Mutating a minibinder against a phage tail assembly protein

The target is a phage tail assembly protein from Pasteurellaceae.

Target sequence: MKKTDPNVTTVKLKAGIVRGEQTITEIQVRKPNIQALKGLKLLDLMQSDVNSIITLLPRITQPMLNKSDIDRLDVADFTKLTGAVFEVMNLNEDDTDSEDDSGKSDSSLIA

Starting binder sequence: SEEERELRREFIELLKDLKEELEEAGVPEKDLELLDRIIERMEKEPEADPGEIMVDGKKEVAKAGASELMRRGINFVMQIIKASLQ

Here is the predicted structure of the unmutated complex.
Amino acid sequence: MKKTDPNVTTVKLKAGIVRGEQTITEIQVRKPNIQALKGLKLLDLMQSDVNSIITLLPRITQPMLNKSDIDRLDVADFTKLTGAVFEVMNLNEDDTDSEDDSGKSDSSLIA
Amino acid sequence: SEEERELRREFIELLKDLKEELEEAGVPEKDLELLDRIIERMEKEPEADPGEIMVDGKKEVAKAGASELMRRGINFVMQIIKASLQ
């Protein structure tokens, strides 16, 4: 199983999502396109606004997380999913390939 | 093509939304002018590849020493545009 699609990352949940007798512990998160962002403010997403992330997750997860799943998420798992969203959007950090940036940003801004 | 032109209009609207949000967040006018140049190029160069416009704009924003919020906003929109071209 090889992949390495830079537009997708896989999140392993600690508590997971219980659906019936099954517990889902792996979620794929994909990079959003413009359609996925409808109704959301860009800066809210960059700043990890909780409501914005909750709205976005159903649009970019596989298996798709519905509102009931998200409402029941353990806080640590929600945090992992939020981190994955930033990873696929390349927002965790600096411009990694900028060499003329005089101050390489080492701040981990949670936008 | 017609589909490419429609996507480009969506990209322009996204960039204008970013500008409005950055302006409300207090980003300096000098940084907003850099974003204006990106938007203008997107509007006035219909045959230029939108992804290349964004890469060039990101470089200009970095070289100008724009605020971190502007640089992160430009990178965010660039990633969205590239994903939409796939």

All structures and binding changes here are computed predictions, and none has been confirmed by measurement.

1. What does E21R do to the starting design? Binder Glu21, in helix 1, lies against target Lys41, Leu42 and Leu43 and hydrogen-bonds to the backbone of both leucines. Predicted binding is far weaker with arginine, and the mutation is dropped. The binder can no longer be placed reliably on the target. A likely reason is that a carboxylate can accept hydrogen bonds from backbone NH groups, whereas arginine cannot and also brings positive charge near Lys41.

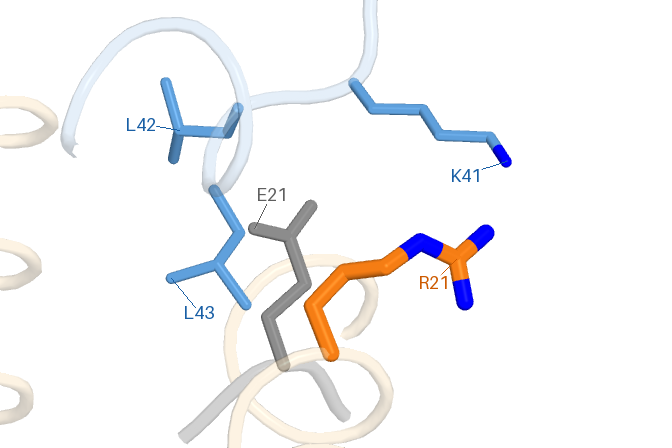
E21R with target Lys41, Leu42 and Leu43; in close-ups the old side chain is gray, the new one orange and the target's residues blue. The close-ups each come from a single predicted structure, whose polar contacts are dashed; the description keeps to bonds found in a majority of the models.

2. How does S84Y fare, given that binder Ser84 in helix 4 hydrogen-bonds to the backbone of target Ile34? It comes out behind in the prediction, so serine stays. Tyr84 rests against target Asn33 and Ile34 without that bond, and the binder shifts: its Ile80 leaves Ile34 while its Arg72 meets target Met46. The ring's packing probably fails to make up for the lost bond.

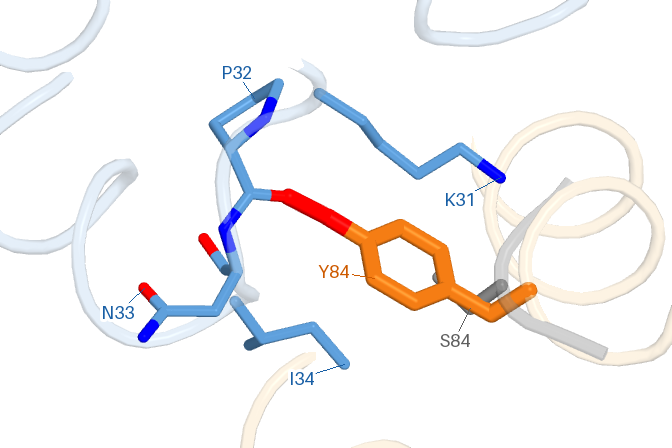
S84Y with target Lys31, Pro32, Asn33 and Ile34, the old binder superimposed on the new pose.

3. What follows from K58R in helix 3, where binder Lys58 only grazes target Asp95? Predicted affinity is about the same, and lysine is retained. Arg58 keeps the positive charge but forms no lasting contact with the target.

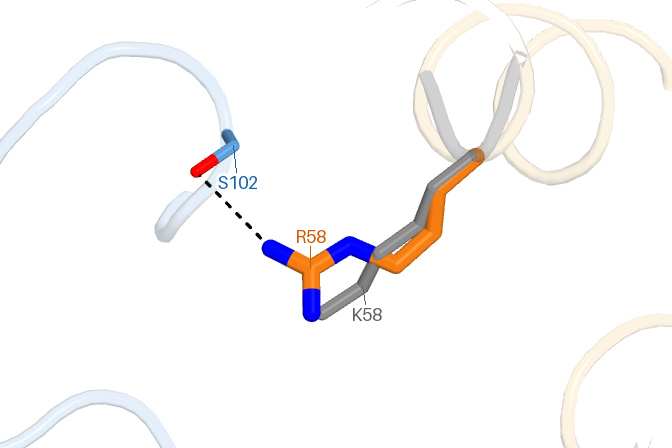
K58R with target Ser102, the old binder overlaid on the new pose.

4. Binder Glu68, in helix 4, has no consistent partner on the target, so what does E68P do? The prediction hardly moves, and the mutation is left out. Pro68 has no partner either. Proline often disrupts helices, but no such cost is evident here.

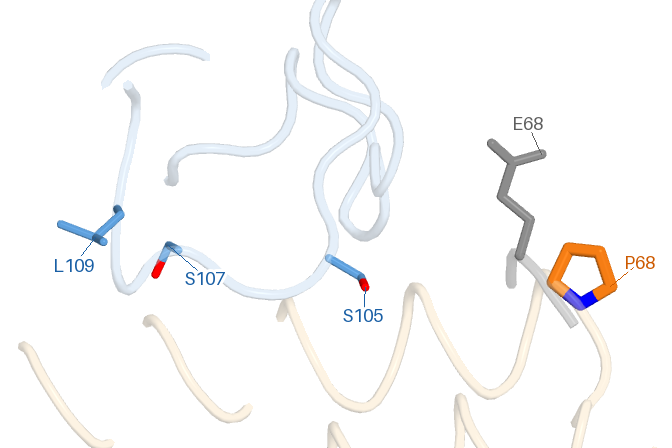
E68P with target Ser105, Ser107 and Leu109.

5. What happens with F76M, where binder Phe76 in helix 4 sits among target Leu42, Leu45, Met46, Met89 and Leu91? The modelled interface improves, making this the best design so far. Met76 touches the same hydrophobic residues, but the binder shifts, bringing its Ala83 against target Asn33 and taking its Leu22 off target Leu43. Flexible methionine may fit this patch more comfortably than a rigid ring.

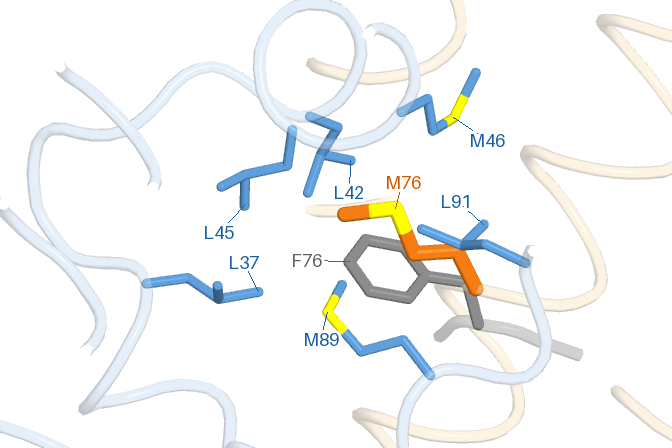
F76M with target Leu37, Leu42, Leu45, Met46, Met89 and Leu91.

6. What does the charge reversal K82E do in helix 4, where binder Lys82 makes no lasting target contact? Predicted affinity increases, and the mutation is carried forward with F76M. Glu82 forms a salt bridge with target Lys31. The gain plausibly comes from placing an opposite charge near that lysine where a like charge had been.

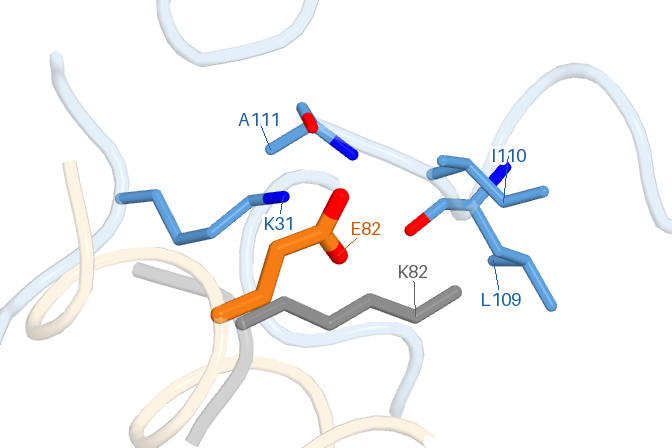
K82E with target Lys31, Leu109, Ile110 and Ala111.

7. Binder Asn75, in helix 4, brushes target Met89 and Asn90; how does N75Y compare? It comes out level with the best design so far in the prediction and is not adopted. Tyr75 lies against Asn90 and hydrogen-bonds to it, but binder Gln79 loses its packing there. The two effects may cancel.

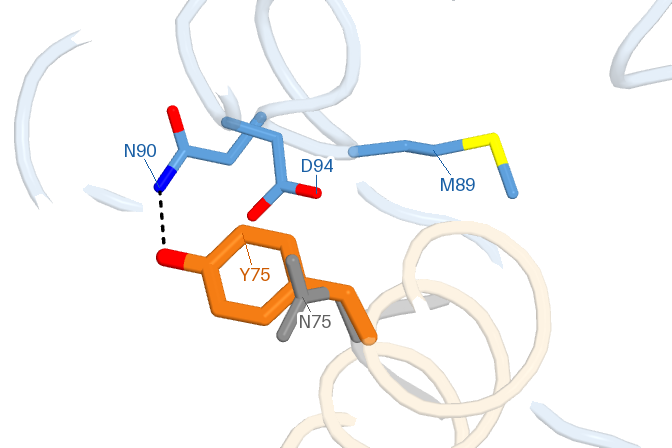
N75Y with target Met89, Asn90 and Asp94.

8. What comes of E10F in helix 1, where binder Glu10 rests on target Ile34? The modelled interface deteriorates sharply, so glutamate stays. Phe10 still rests on Ile34, and the contacts do not explain the loss.

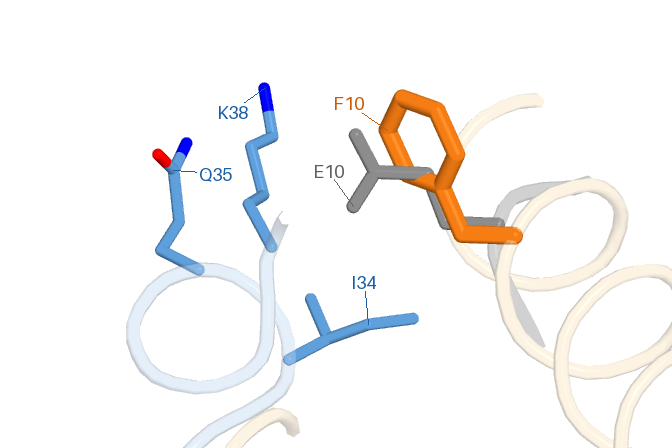
E10F with target Ile34, Gln35 and Lys38.

9. How does the design respond to D56E in helix 3, where binder Asp56 does not engage the target? Predicted binding is essentially unchanged, and aspartate remains. Glu56 is slightly longer with the same charge, and it too stays clear of the interface.

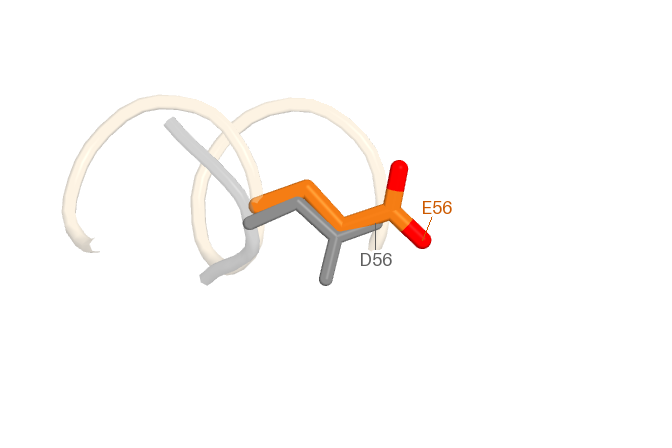
D56E, with no target residue near enough to draw.

10. What is the effect of E82L, which replaces the helix 4 glutamate paired with target Lys31? Predicted affinity decreases, and Glu82 is kept. Leu82 has no stable target contact, and binder Ala83 comes off target Asn33. Leucine would avoid any repulsion that the original lysine caused, so the result suggests that the salt bridge itself is useful.

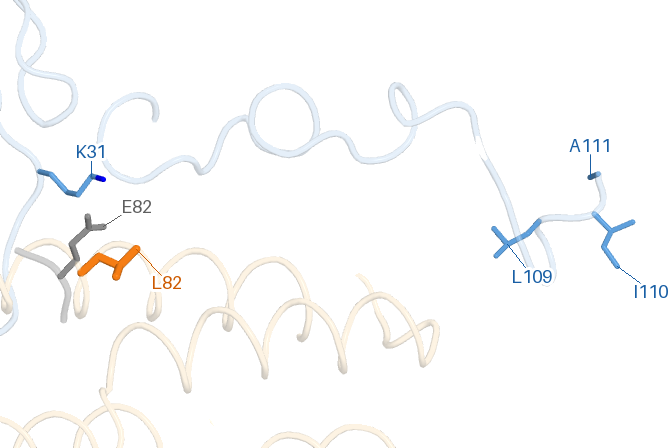
E82L with target Lys31, Leu109, Ile110 and Ala111.

11. Binder Gln86, in the loop at the chain's end, hydrogen-bonds to target Asn7; what does Q86S do? The two designs are about even in the prediction, and glutamine stays. The shorter Ser86 only just reaches Asn7, which suggests that this terminal hydrogen bond contributes little.

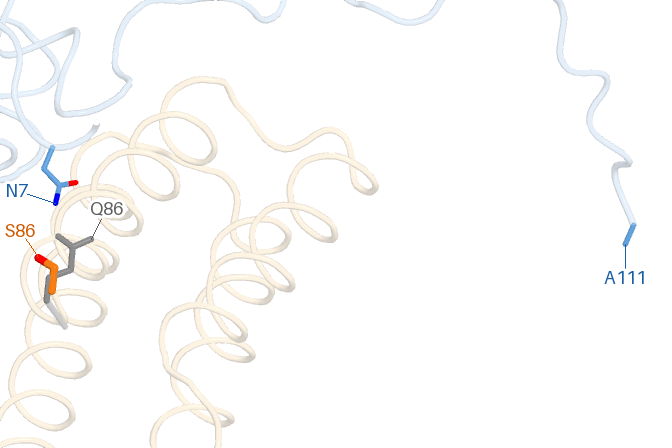
Q86S with target Asn7 and Ala111.

12. How does E10L fare at the helix 1 site where binder Glu10 meets target Ile34? Predicted affinity holds about steady, and the mutation is not kept. Leu10 also lies against Ile34. The negative charge therefore seems dispensable, and the loss in step 8 may reflect phenylalanine's bulk or shape, although the contacts do not show this.

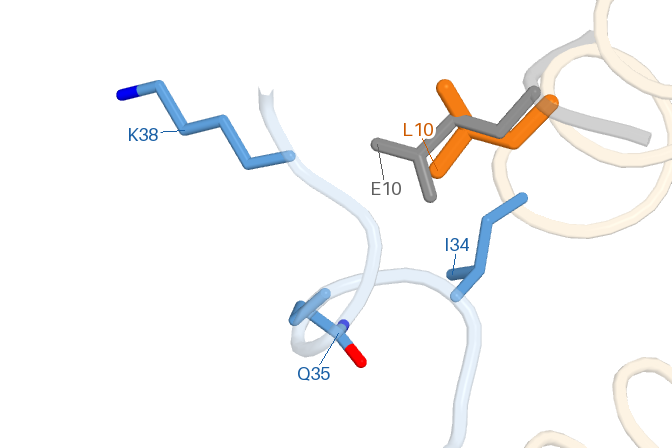
E10L with target Ile34, Gln35 and Lys38.

13. What does G73A do in helix 4, where binder Gly73 makes only glancing contact with target Met46? The modelled interface is neither better nor worse, so glycine remains. Ala73 packs against Met46, while binder Glu21 loses its packing against target Leu42, perhaps offsetting the added methyl group.

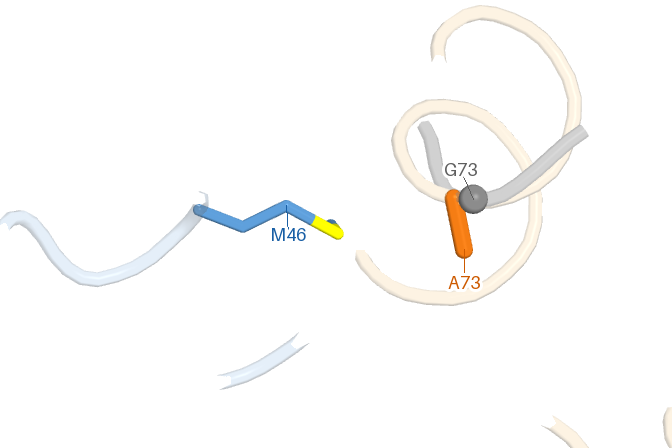
G73A with target Met46.

14. What happens with K44R in helix 2, where binder Lys44 has no regular target contact? Predicted binding stays much as it was, and the mutation is set aside. Arg44 likewise finds no partner, so the swap probably alters little that the target encounters.

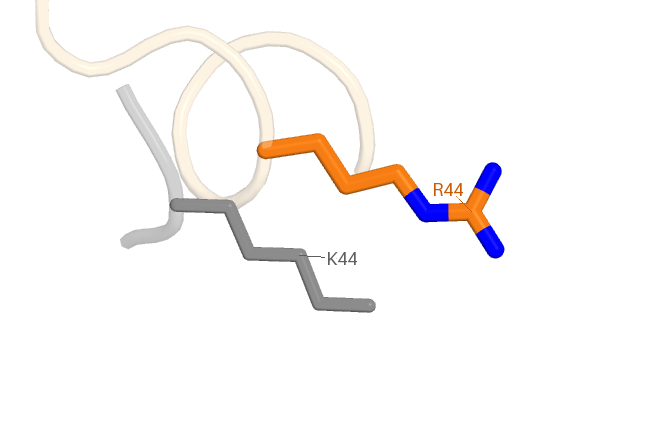
K44R, with no target residue close enough to show.

15. Binder Lys58, in helix 3, lightly touches target Asn90 in the best design so far; what follows from K58S? There is no appreciable change in predicted affinity, and lysine stays. Ser58 makes no persistent contact. Together with step 3, this suggests that neither length nor charge matters much here.

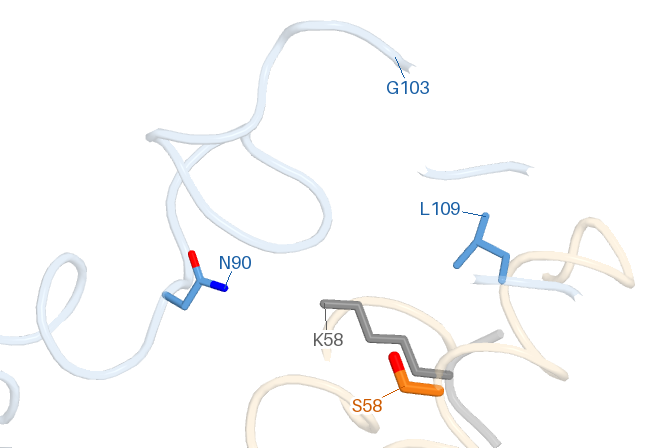
K58S with target Asn90, Gly103 and Leu109.

16. What does S84V do to the design, replacing the helix 4 serine that hydrogen-bonds to the backbone of target Ile34? It comes out far behind in the prediction and is discarded. No dependable model of the complex emerges. Valine lacks a hydroxyl and branches close to the backbone. Since tyrosine also loses ground, the site probably calls for a side chain that is both small and able to hydrogen-bond.

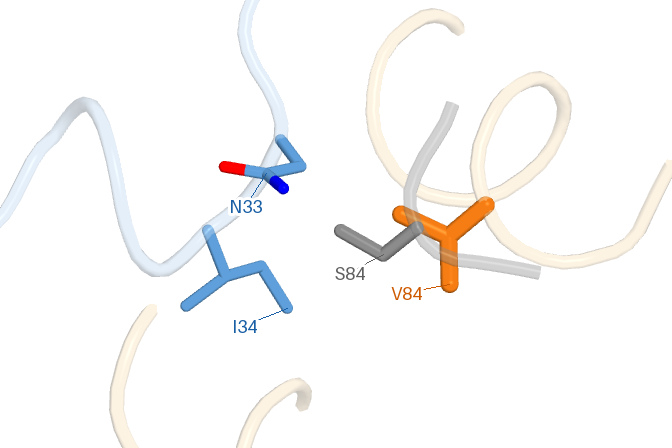
S84V with target Asn33 and Ile34.

17. How does R72K compare, given that binder Arg72 in helix 4 skims target Met46, Leu91 and Glu93? Predicted binding is stronger, and the mutation joins F76M and K82E in the best design so far. Lys72 settles against Leu91, which binder Met76 no longer packs against. The charge is unchanged, so lysine's slimmer tip may simply fit better, though this exchange of contacts does not fully explain the gain.

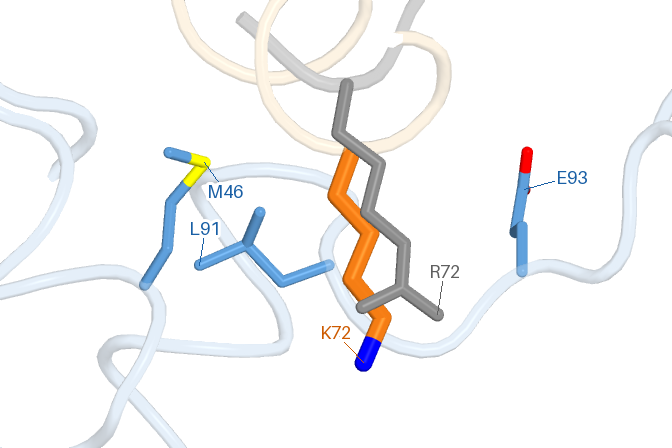
R72K with target Met46, Leu91 and Glu93.

18. What comes of L69R in helix 4, where binder Leu69 leans on target Leu43? The prediction is about level, and leucine is retained. Arg69 gives up Leu43 and only grazes target Met46 and Gln47, while binder Met76 regains target Leu91. The regained packing may compensate, or the Leu69 contact may matter little.

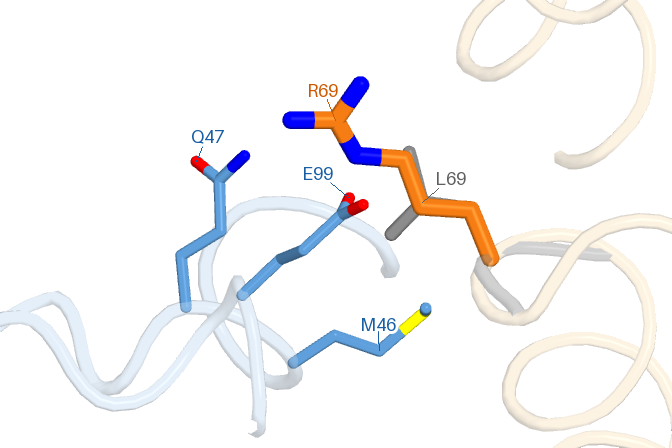
L69R with target Met46, Gln47 and Glu99, the old binder superimposed on the new pose.

The best design overall carries F76M/K82E/R72K. It comes out far ahead of the starting design in the prediction, and its interface is modelled with confidence.

Final binder sequence: SEEERELRREFIELLKDLKEELEEAGVPEKDLELLDRIIERMEKEPEADPGEIMVDGKKEVAKAGASELMRKGINMVMQIIEASLQ

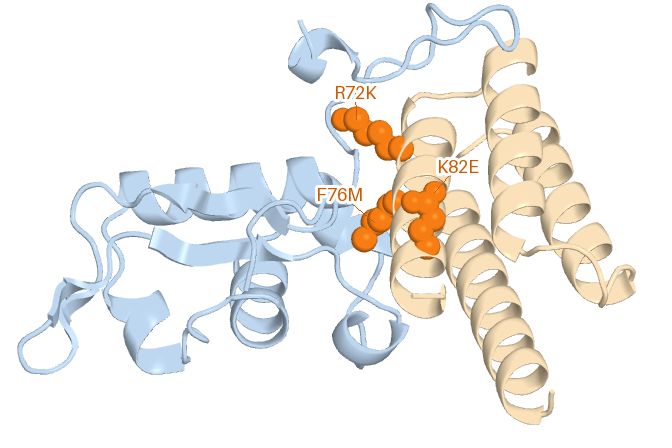
The whole final complex, with the target pale blue, the binder pale orange and the side chains that differ from the start as orange spheres.

The predictions favor a binder that covers the target's hydrophobic surface with helices 1 and 4. Binder Phe11, Leu14 and Leu18 together cover target Ile34 and Leu42, while binder Gln79, Ile80 and Ala83 contact the stretch from target Lys31 to Leu37. These binder positions are never mutated, so their importance is inferred from contacts alone. Against target Leu42, Leu45, Met46 and Met89, flexible methionine is preferred to phenylalanine at binder position 76, and beside target Leu91, lysine is preferred to arginine at position 72.

Around this packing, the predictions favor specific polar side chains on the binder: Glu21 to hydrogen-bond to the backbone of target Leu42 and Leu43, a small Ser84 to do the same at target Ile34, and an acidic Glu82 to pair with target Lys31. They argue against arginine at 21, tyrosine or valine at 84, lysine or leucine at 82, and phenylalanine at 10, where leucine is tolerated. The mutations tried at binder positions 44, 56, 58, 68, 69, 73, 75 and 86 make little predicted difference, although Lys58 and Asn75 both reach target Asp95 in the final model. An added contact alone is no guarantee of a gain: the predictions favor preserving the hydrogen bonds to the target's backbone, complementing its Lys31 and fitting the shape of its hydrophobic patch.